Editing an antibody Fv against an HNH domain-containing protein

The target, from an HNH domain-containing protein of Candidatus Edwardsbacteria: MFFSEQTLKKAWARAEGKCESTKVVDGRKVPCSRGLHWDKHGMLHEPEGWLARHRVQLANGIIDIAANCEVVCRECHRQATLETG

The starting antibody Fv: VH: EVQLQESGPSLVKPSQTLSLTCSVTGDSITSGEWSWIRKFPGNKLEYMGYIPYNGKIDYHPSLKSRISITRDTSKNQYYLQLNSVTTEDTATYYCARLTLPYWGQGTSVTVSS VL: DIVLTQSPATLSVTPGDSVSLSCRASQSISDYLHWYQQKSHESPRLLIKYASQLASGIPSRFSGSGSGTDFTLSINSVETEDFGMYFCQQTYTTPLTFGGGTKLEIK

Here is the predicted structure of the unmutated complex.
């Protein structure tokens, strides 16, 4: 399920072109803030690539609003993937 | 368990189009990054292209003029078409998932008259 | 394109020896470097992901190190099943590229 372009643009504006996820450094959560590029949405083999992550995931459908759309760099996506499996 | 299997002809004549299918089980092809890679005689590996999460296909620049990668999500398959082949395209062709890599067994393709 | 240069091209060893294989990138690729093993008539098998992370099901005698441009795959006490080709691959940027390989063979 994909966010609409309108939702992506709103989330991107909020993110100011930076990863919105957090990292754990010395037991503390700190912002990632990796610089990203709008045109590299879904390009996880590019340094500035990113994807839109659902904060709340429905089984059948999508909450298509910017508050549910997290702008995430490939590094933070990779870390979440490693934790799940 | 994710499994990939290549299928297609083992012999193709020069100037023809090579068409291969990758059948994926154990995962949806909409949930990962799916590629075609080939290994030439002499053990040189070449990335040919892939389908990223957003579905916008990425091709190796040297192949862009004659390669097509497509998918059919209802069959959970993705495809390679390589046009105007020459003997230099003789290789073992693999389909593979990139991020958590699973490779197919590979299919040997010979381009010969 | 990012060129990955592997050395040596061939490494001849006796089972029980410990060895190191080198992969050098033409520009920094951070830790986006992966190591594969490929034996005759088989698919490549992932050994190490992201420079240093051991892949699932891979024996602990394999390890990886490095970041940036210089990377090393180490095999502690080579076993007879370890002989074959070893490739590095970068996933830092497209086009994705492989090294030319190192052949590990019995002395």
């Amino acid at each position: 399920m994909f966010f609409s372009e309108q939702t992506l643009k709103k989330a991107w504006a909020r993110a100011e072109g930076k990863c919105e996820s957090t990292k754990v450094v010395d037991g503390r959560k700190v912002p990632c803030s990796r610089g990203l590029h709008w045109d590299k949405h879904g390009m996880l083999h590019e340094p500035e690539g990113w994807l839109a992550r659902h904060r709340v995931q429905l089984a059948n459908g999508i909450i298509d609003i910017a508050a549910n759309c997290e702008v995430v760099c490939r590094e933070c996506h990779r870390q979440a993937t490693l934790e799940t499996g | 368990e994710v499994q990939l299997q290549e299928s297609g002809p083992s012999l193709v004549k020069p100037s023809q189009t090579l068409s291969l299918t990758c059948s994926v089980t154990g995962d949806s092809i909409t949930s990962g990054e799916w590629s075609w890679i080939r290994k030439f005689p002499g053990n040189k590996l070449e990335y040919m292209g892939y389908i990223p999460y957003n579905g916008k296909i990425d091709y190796h620049p040297s192949l862009k003029s004659r390669i097509s990668i497509t998918r059919d999500t209802s069959k959970n398959q993705y495809y390679l078409q390589l046009n105007s082949v020459t003997t230099e395209d003789t290789a073992t062709y693999y389909c593979a998932r990139l991020t958590l890599p699973y490779w197919g067994q590979g299919t040997s393709v010979t381009v010969s008259s | 394109d990012i060129v990955l240069t592997q050395s040596p091209a061939t490494l001849s060893v006796t089972p029980g020896d410990s060895v190191s294989l080198s992969c050098r990138a033409s520009q920094s690729i951070s830790d986006y470097l992966h190591w594969y093993q490929q034996k005759s008539h088989e698919s490549p098998r992932l050994l190490i992901k992201y420079a240093s992370q051991l892949a699932s099901g891979i024996p602990s005698r394999f390890s990886g190190s490095g970041s940036g441009t210089d990377f090393t795959l180490s095999i502690n006490s080579v076993e007879t099943e370890d002989f074959g080709m070893y490739f590095c691959q970068q996933t830092y940027t497209t086009p994705l590229t492989f090294g030319g390989g190192t052949k590990l063979e019995i002395k």

Residues are numbered sequentially along each chain. All structures and binding changes here are computational predictions, not measurements.

The site has two parts. In a target loop, His45 meets VH Glu33, Tyr50 and Leu98, while Glu46 and Pro47 meet CDR-L3. On a target helix, Arg74, Glu75 and Arg78 face VL Asp31, Tyr32 and Tyr50.

The first candidate, VL T91K, outperforms the start in silico and is kept. Like the threonine, this CDR-L3 lysine only grazes target His45 and Arg74. VL Asp31 no longer sits close to target Glu75, so reduced repulsion between the acids may contribute.

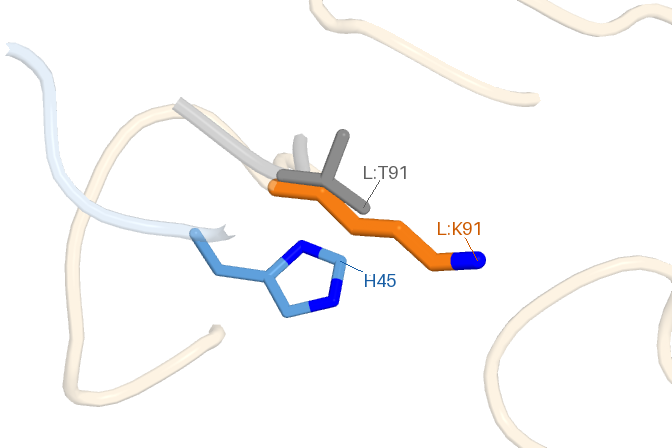
VL T91K near target His45, with the old side chain gray, the new one orange and the target blue. In every panel, a dashed line is a polar contact in that particular model; the text goes by what most predictions agree on, which may be fewer bonds.

Adding VH P52A outperforms the best design so far in silico, and the edit is carried forward. In CDR-H2, proline brushes target Gly42, and alanine also brushes Met43. VH Tyr50 now rests against target Met43, and VH Lys56 engages target His41 and the Asp39 backbone, though VL Thr94 loses its backbone hydrogen bond to target Glu46. Removing the rigid proline may let its neighbours settle against the target.

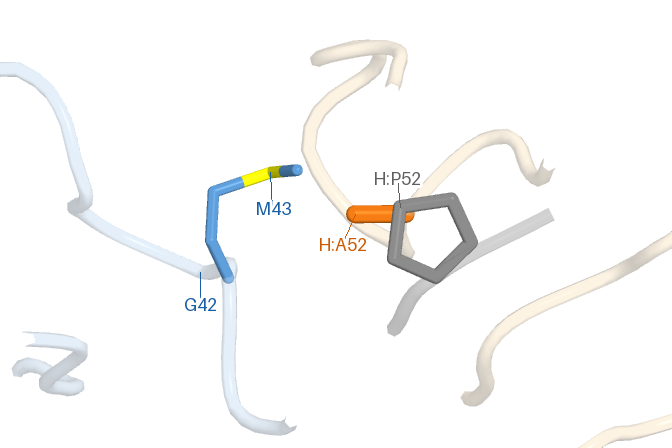
VH P52A beside target Gly42 and Met43.

VL I29V performs about the same in silico and is not kept. Neither side chain at this CDR-L1 position makes lasting contact with the target.

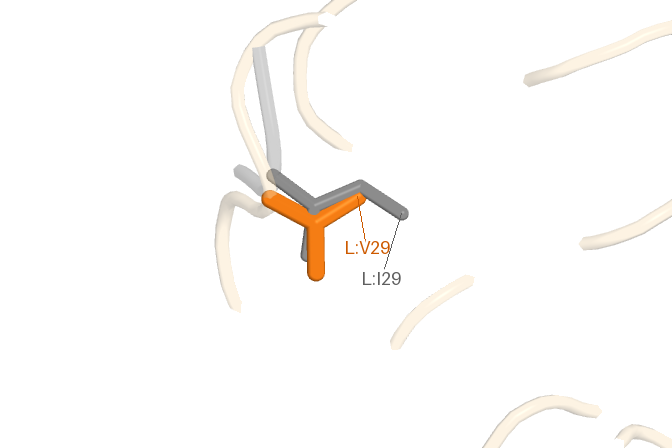
VL I29V, with no target residue close enough to draw.

The candidate VH Y50W + VH Y53F + VL Y92F underperforms in silico. In CDR-H2, Trp50 keeps target Met43 but loses His45, while Phe53 stays against target Phe2 and Gly42 but lacks the hydroxyl to bond with His41. VL Phe92 preserves the tyrosine's contacts. The combination does not show how the cost divides.

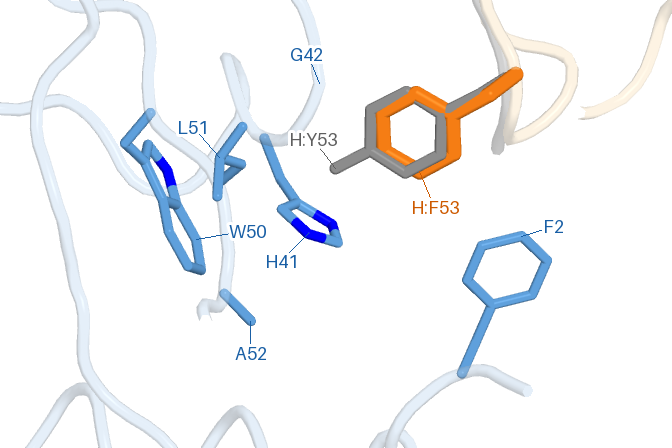
VH Y53F with target Phe2, His41 and Gly42.

With VH N54L, the design underperforms in silico. The CDR-H2 asparagine hydrogen-bonds to target His41, including its backbone, whereas leucine only lies against Phe2 and His41. VH Lys56 also loses packing with target His41, and VL Lys91 a backbone bond to target Arg74. Nonpolar contact seems a poor substitute for the amide's bonds.

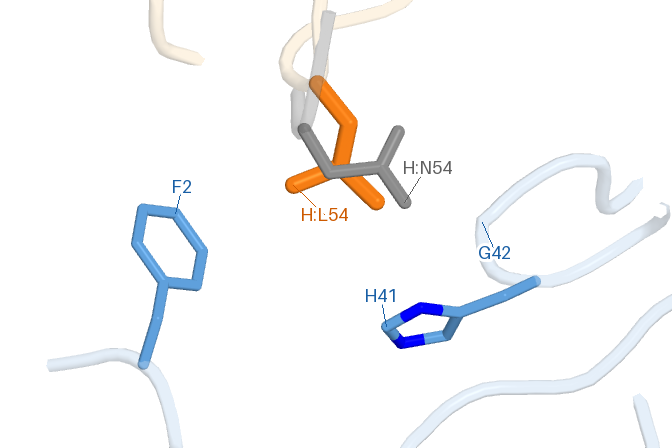
VH N54L with target Phe2, His41 and Gly42.

VH I29V leaves predicted binding essentially level and is set aside. Neither isoleucine nor the smaller valine engages the target steadily from this CDR-H1 position.

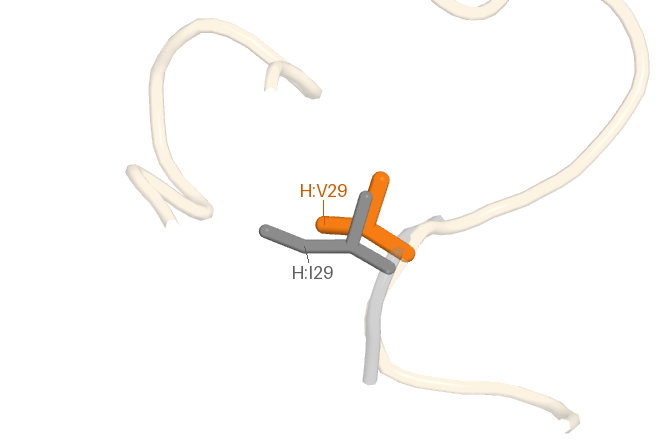
VH I29V, with no target residue in drawing range.

Next, VH Y53L + VH L100G + VL I29V outperforms the best design so far in silico, and all three edits are kept. VH Leu53 only skims target Phe2, giving up the tyrosine's packing and its hydrogen bond to His41. VH position 100, in CDR-H3, and VL position 29 have no stable target contact before or after. VH Lys56 loses packing with target His41, and VL Asp31 again approaches target Glu75. These contacts do not explain the gain, and no single edit can be credited.

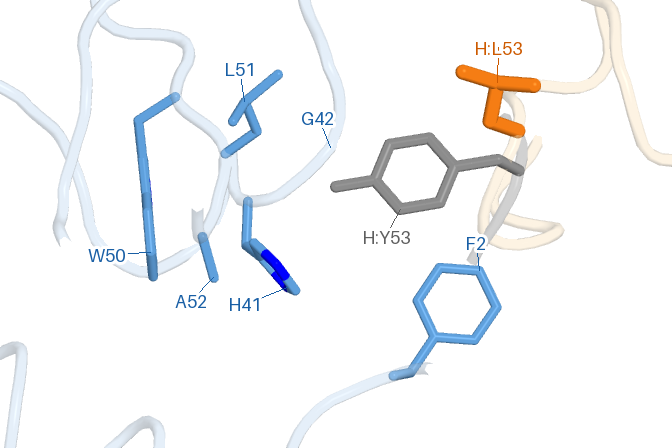
VH Y53L with target Phe2, His41 and Gly42.

VH Y50D underperforms by a wide margin in silico. The tyrosine lies against target Met43 and His45, while the short, charged aspartate holds neither. VH Leu98 also loses target His45. New contacts elsewhere, including VL Leu96 against that histidine, apparently cannot replace the aromatic ring.

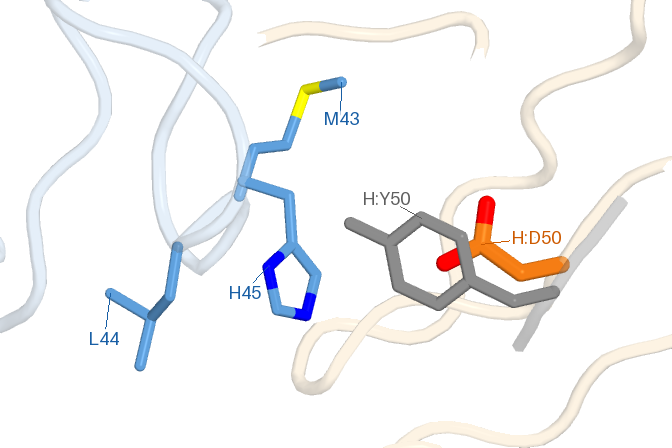
VH Y50D with target Met43, Leu44 and His45.

In CDR-H1, VH E33I heavily underperforms in silico. Glutamate hydrogen-bonds to target His45, but isoleucine cannot, and makes only glancing contact with Gly42, Leu44 and His45. VH Tyr50 loses its packing on the histidine too, suggesting that the polar bond helps position that ring.

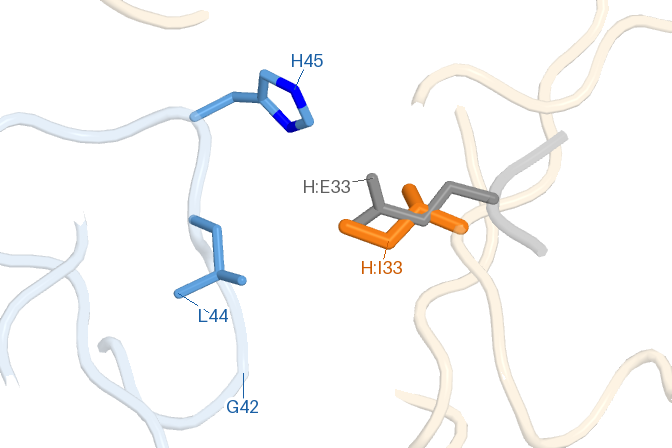
VH E33I with target Gly42, Leu44 and His45.

VL T93N comes out about even in silico and is not adopted. This CDR-L3 edit trades a hydrogen bond to target Glu46 for packing against Pro47. VL Thr94 loses its bonds to target His45 and Glu46, and VL Tyr32 its bond to target Arg74. The contacts do not explain why so little changes overall.

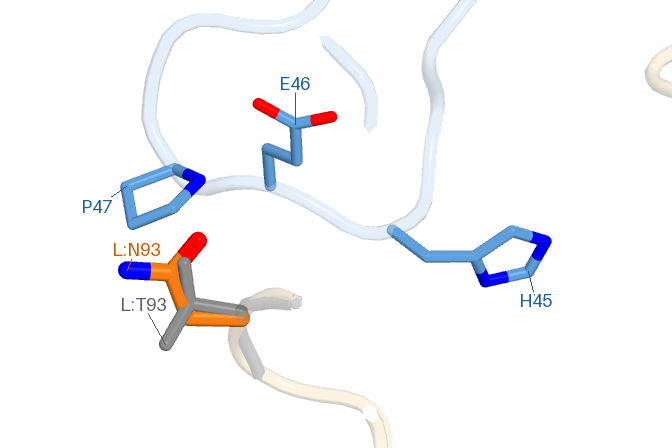
VL T93N with target His45, Glu46 and Pro47.

Together, VL Y32F + VL T94E + VL L96Y greatly underperform in silico. Beforehand, VL Tyr32 hydrogen-bonds to target Arg74 and Glu75, VL Thr94 bonds to target His45 and Glu46, and VL Leu96 grazes the histidine. The candidate cannot be placed reliably on the target, so its contacts are unknown. A missing hydroxyl, an acid near target Glu46 and added bulk are all possible causes.

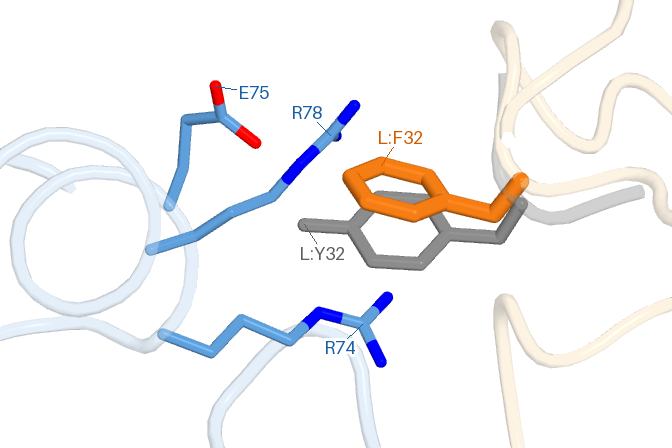
VL Y32F laid onto the earlier design's pose, with target Arg74, Glu75 and Arg78.

VL K91I underperforms the best design so far in silico. Both side chains touch target His45 and Arg74 only lightly. VL Tyr32 loses its bond to target Arg74, but that also happens without net cost in VL T93N. Since lysine fares better than both threonine and isoleucine, its positive charge may matter, though direct contacts do not show how.

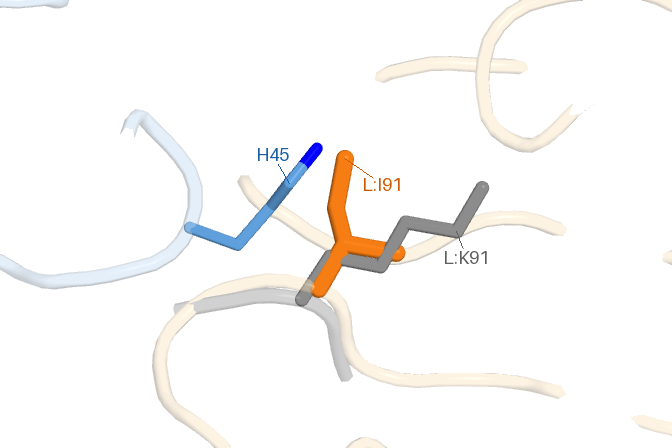
VL K91I near target His45.

The CDR-L2 edit VL Y50R underperforms in silico. Tyrosine rests against target Arg78, whereas arginine forms a salt bridge with target Glu75. VL Lys49 gains a hydrogen bond to target Thr84, but VL Asp31 loses its salt bridge to target Arg78. The hold on Arg78 appears worth more than the new pairings.

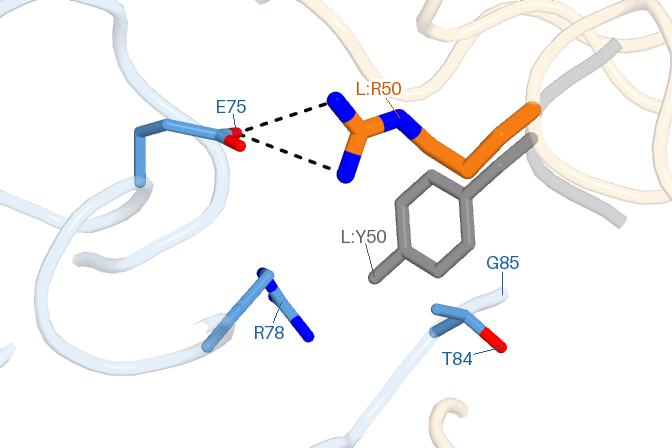
VL Y50R with target Glu75, Arg78 and Thr84.

With VH L98I, predicted binding is about unchanged, so leucine stays. Both isomers lie against target His45 from CDR-H3, suggesting that either hydrophobic shape serves.

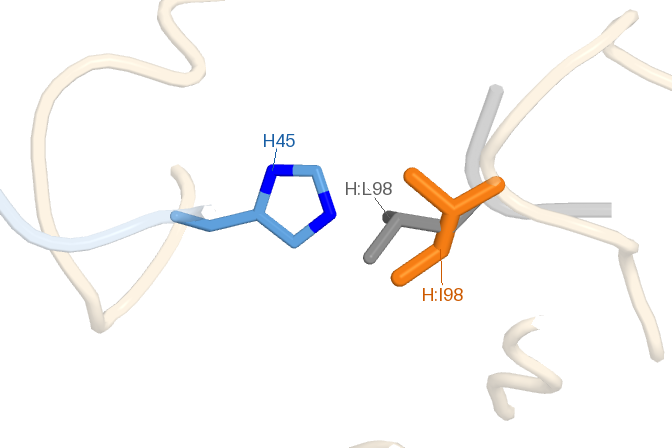
VH L98I beside target His45.

On its own, VH Y50W underperforms in silico. Tryptophan keeps contact with target Met43 and His45, and VH Asp58 is no longer near the like-charged target Glu46, but VL Thr94 loses its backbone bond to target His45. The larger ring may fit less well, or the tyrosine hydroxyl may matter; the contacts do not settle it.

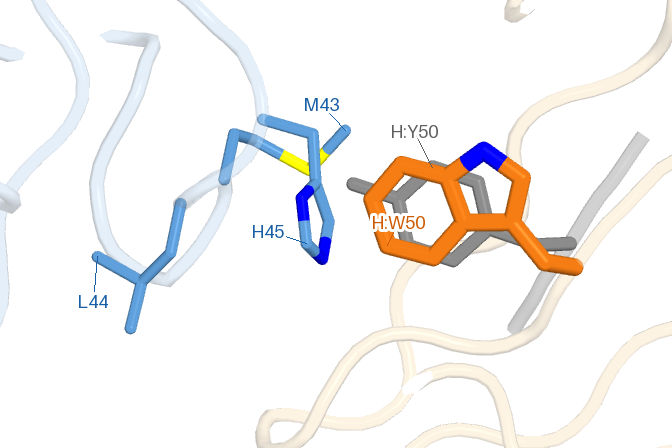
VH Y50W with target Met43, Leu44 and His45.

The candidate VL Y92A underperforms in silico. This CDR-L3 position keeps its backbone hydrogen bond to target Arg74, but alanine no longer covers Pro47. Aromatic rings stack well on proline, so that lost packing is the likely cost.

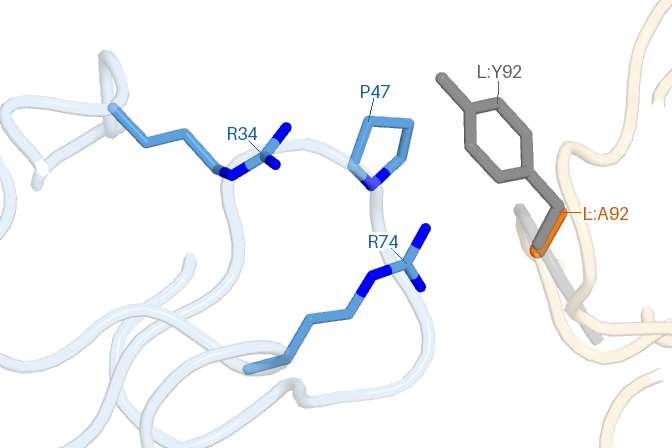
VL Y92A with target Arg34, Pro47 and Arg74.

At the same position, VL Y92R underperforms severely in silico. The backbone bond survives, but packing on target Pro47 is lost and the new positive charge sits near target Arg34. VH Tyr50 also loses target His45, and VL Tyr32 its bond to target Arg74. Repulsion on top of lost packing could explain why arginine fares worse than alanine.

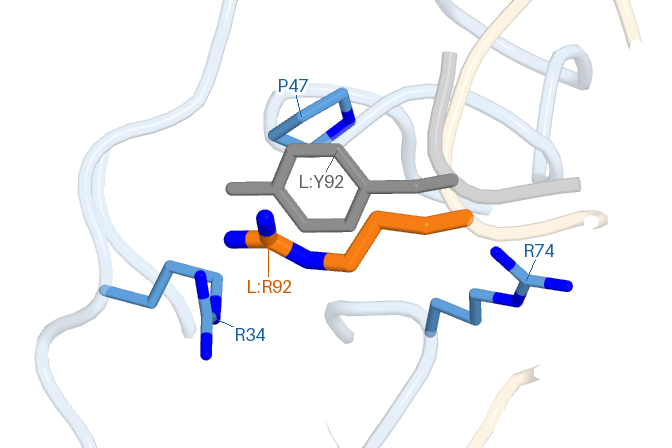
VL Y92R with target Arg34, Pro47 and Arg74.

The best design overall carries VH P52A + VH Y53L + VH L100G + VL I29V + VL T91K. It far outperforms the start in silico, and its interface is predicted with confidence.

Its sequence: VH: EVQLQESGPSLVKPSQTLSLTCSVTGDSITSGEWSWIRKFPGNKLEYMGYIALNGKIDYHPSLKSRISITRDTSKNQYYLQLNSVTTEDTATYYCARLTGPYWGQGTSVTVSS VL: DIVLTQSPATLSVTPGDSVSLSCRASQSVSDYLHWYQQKSHESPRLLIKYASQLASGIPSRFSGSGSGTDFTLSINSVETEDFGMYFCQQKYTTPLTFGGGTKLEIK

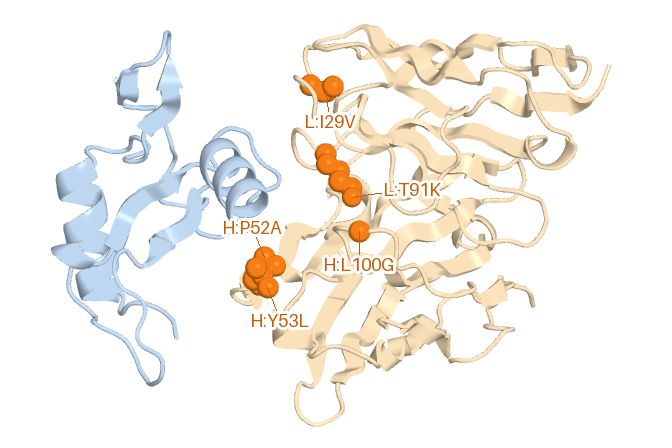
The final complex, with the target pale blue, the binder pale orange and side chains that differ from the start as orange spheres.

The predictions favor a binder that surrounds target His45 with a hydrogen-bonding glutamate at VH 33, tyrosine at VH 50 and leucine or isoleucine at VH 98. Along the same target loop, they favor VH Asn54 bonding to His41 and an aromatic ring at VL 92 over Pro47. On the helix, they favor VL Tyr50 and Asp31 holding target Arg78. VL Tyr32 and Thr94 supply further hydrogen bonds, though neither is edited alone. At the margins, alanine is preferred to proline at VH 52, and lysine is preferred at VL 91. The predictions argue against hydrophobic replacements at VH 33 or 54, aspartate or tryptophan at VH 50, removing the ring at VL 92, and arginine at VL 50 or 92, where the target already presents arginines of its own.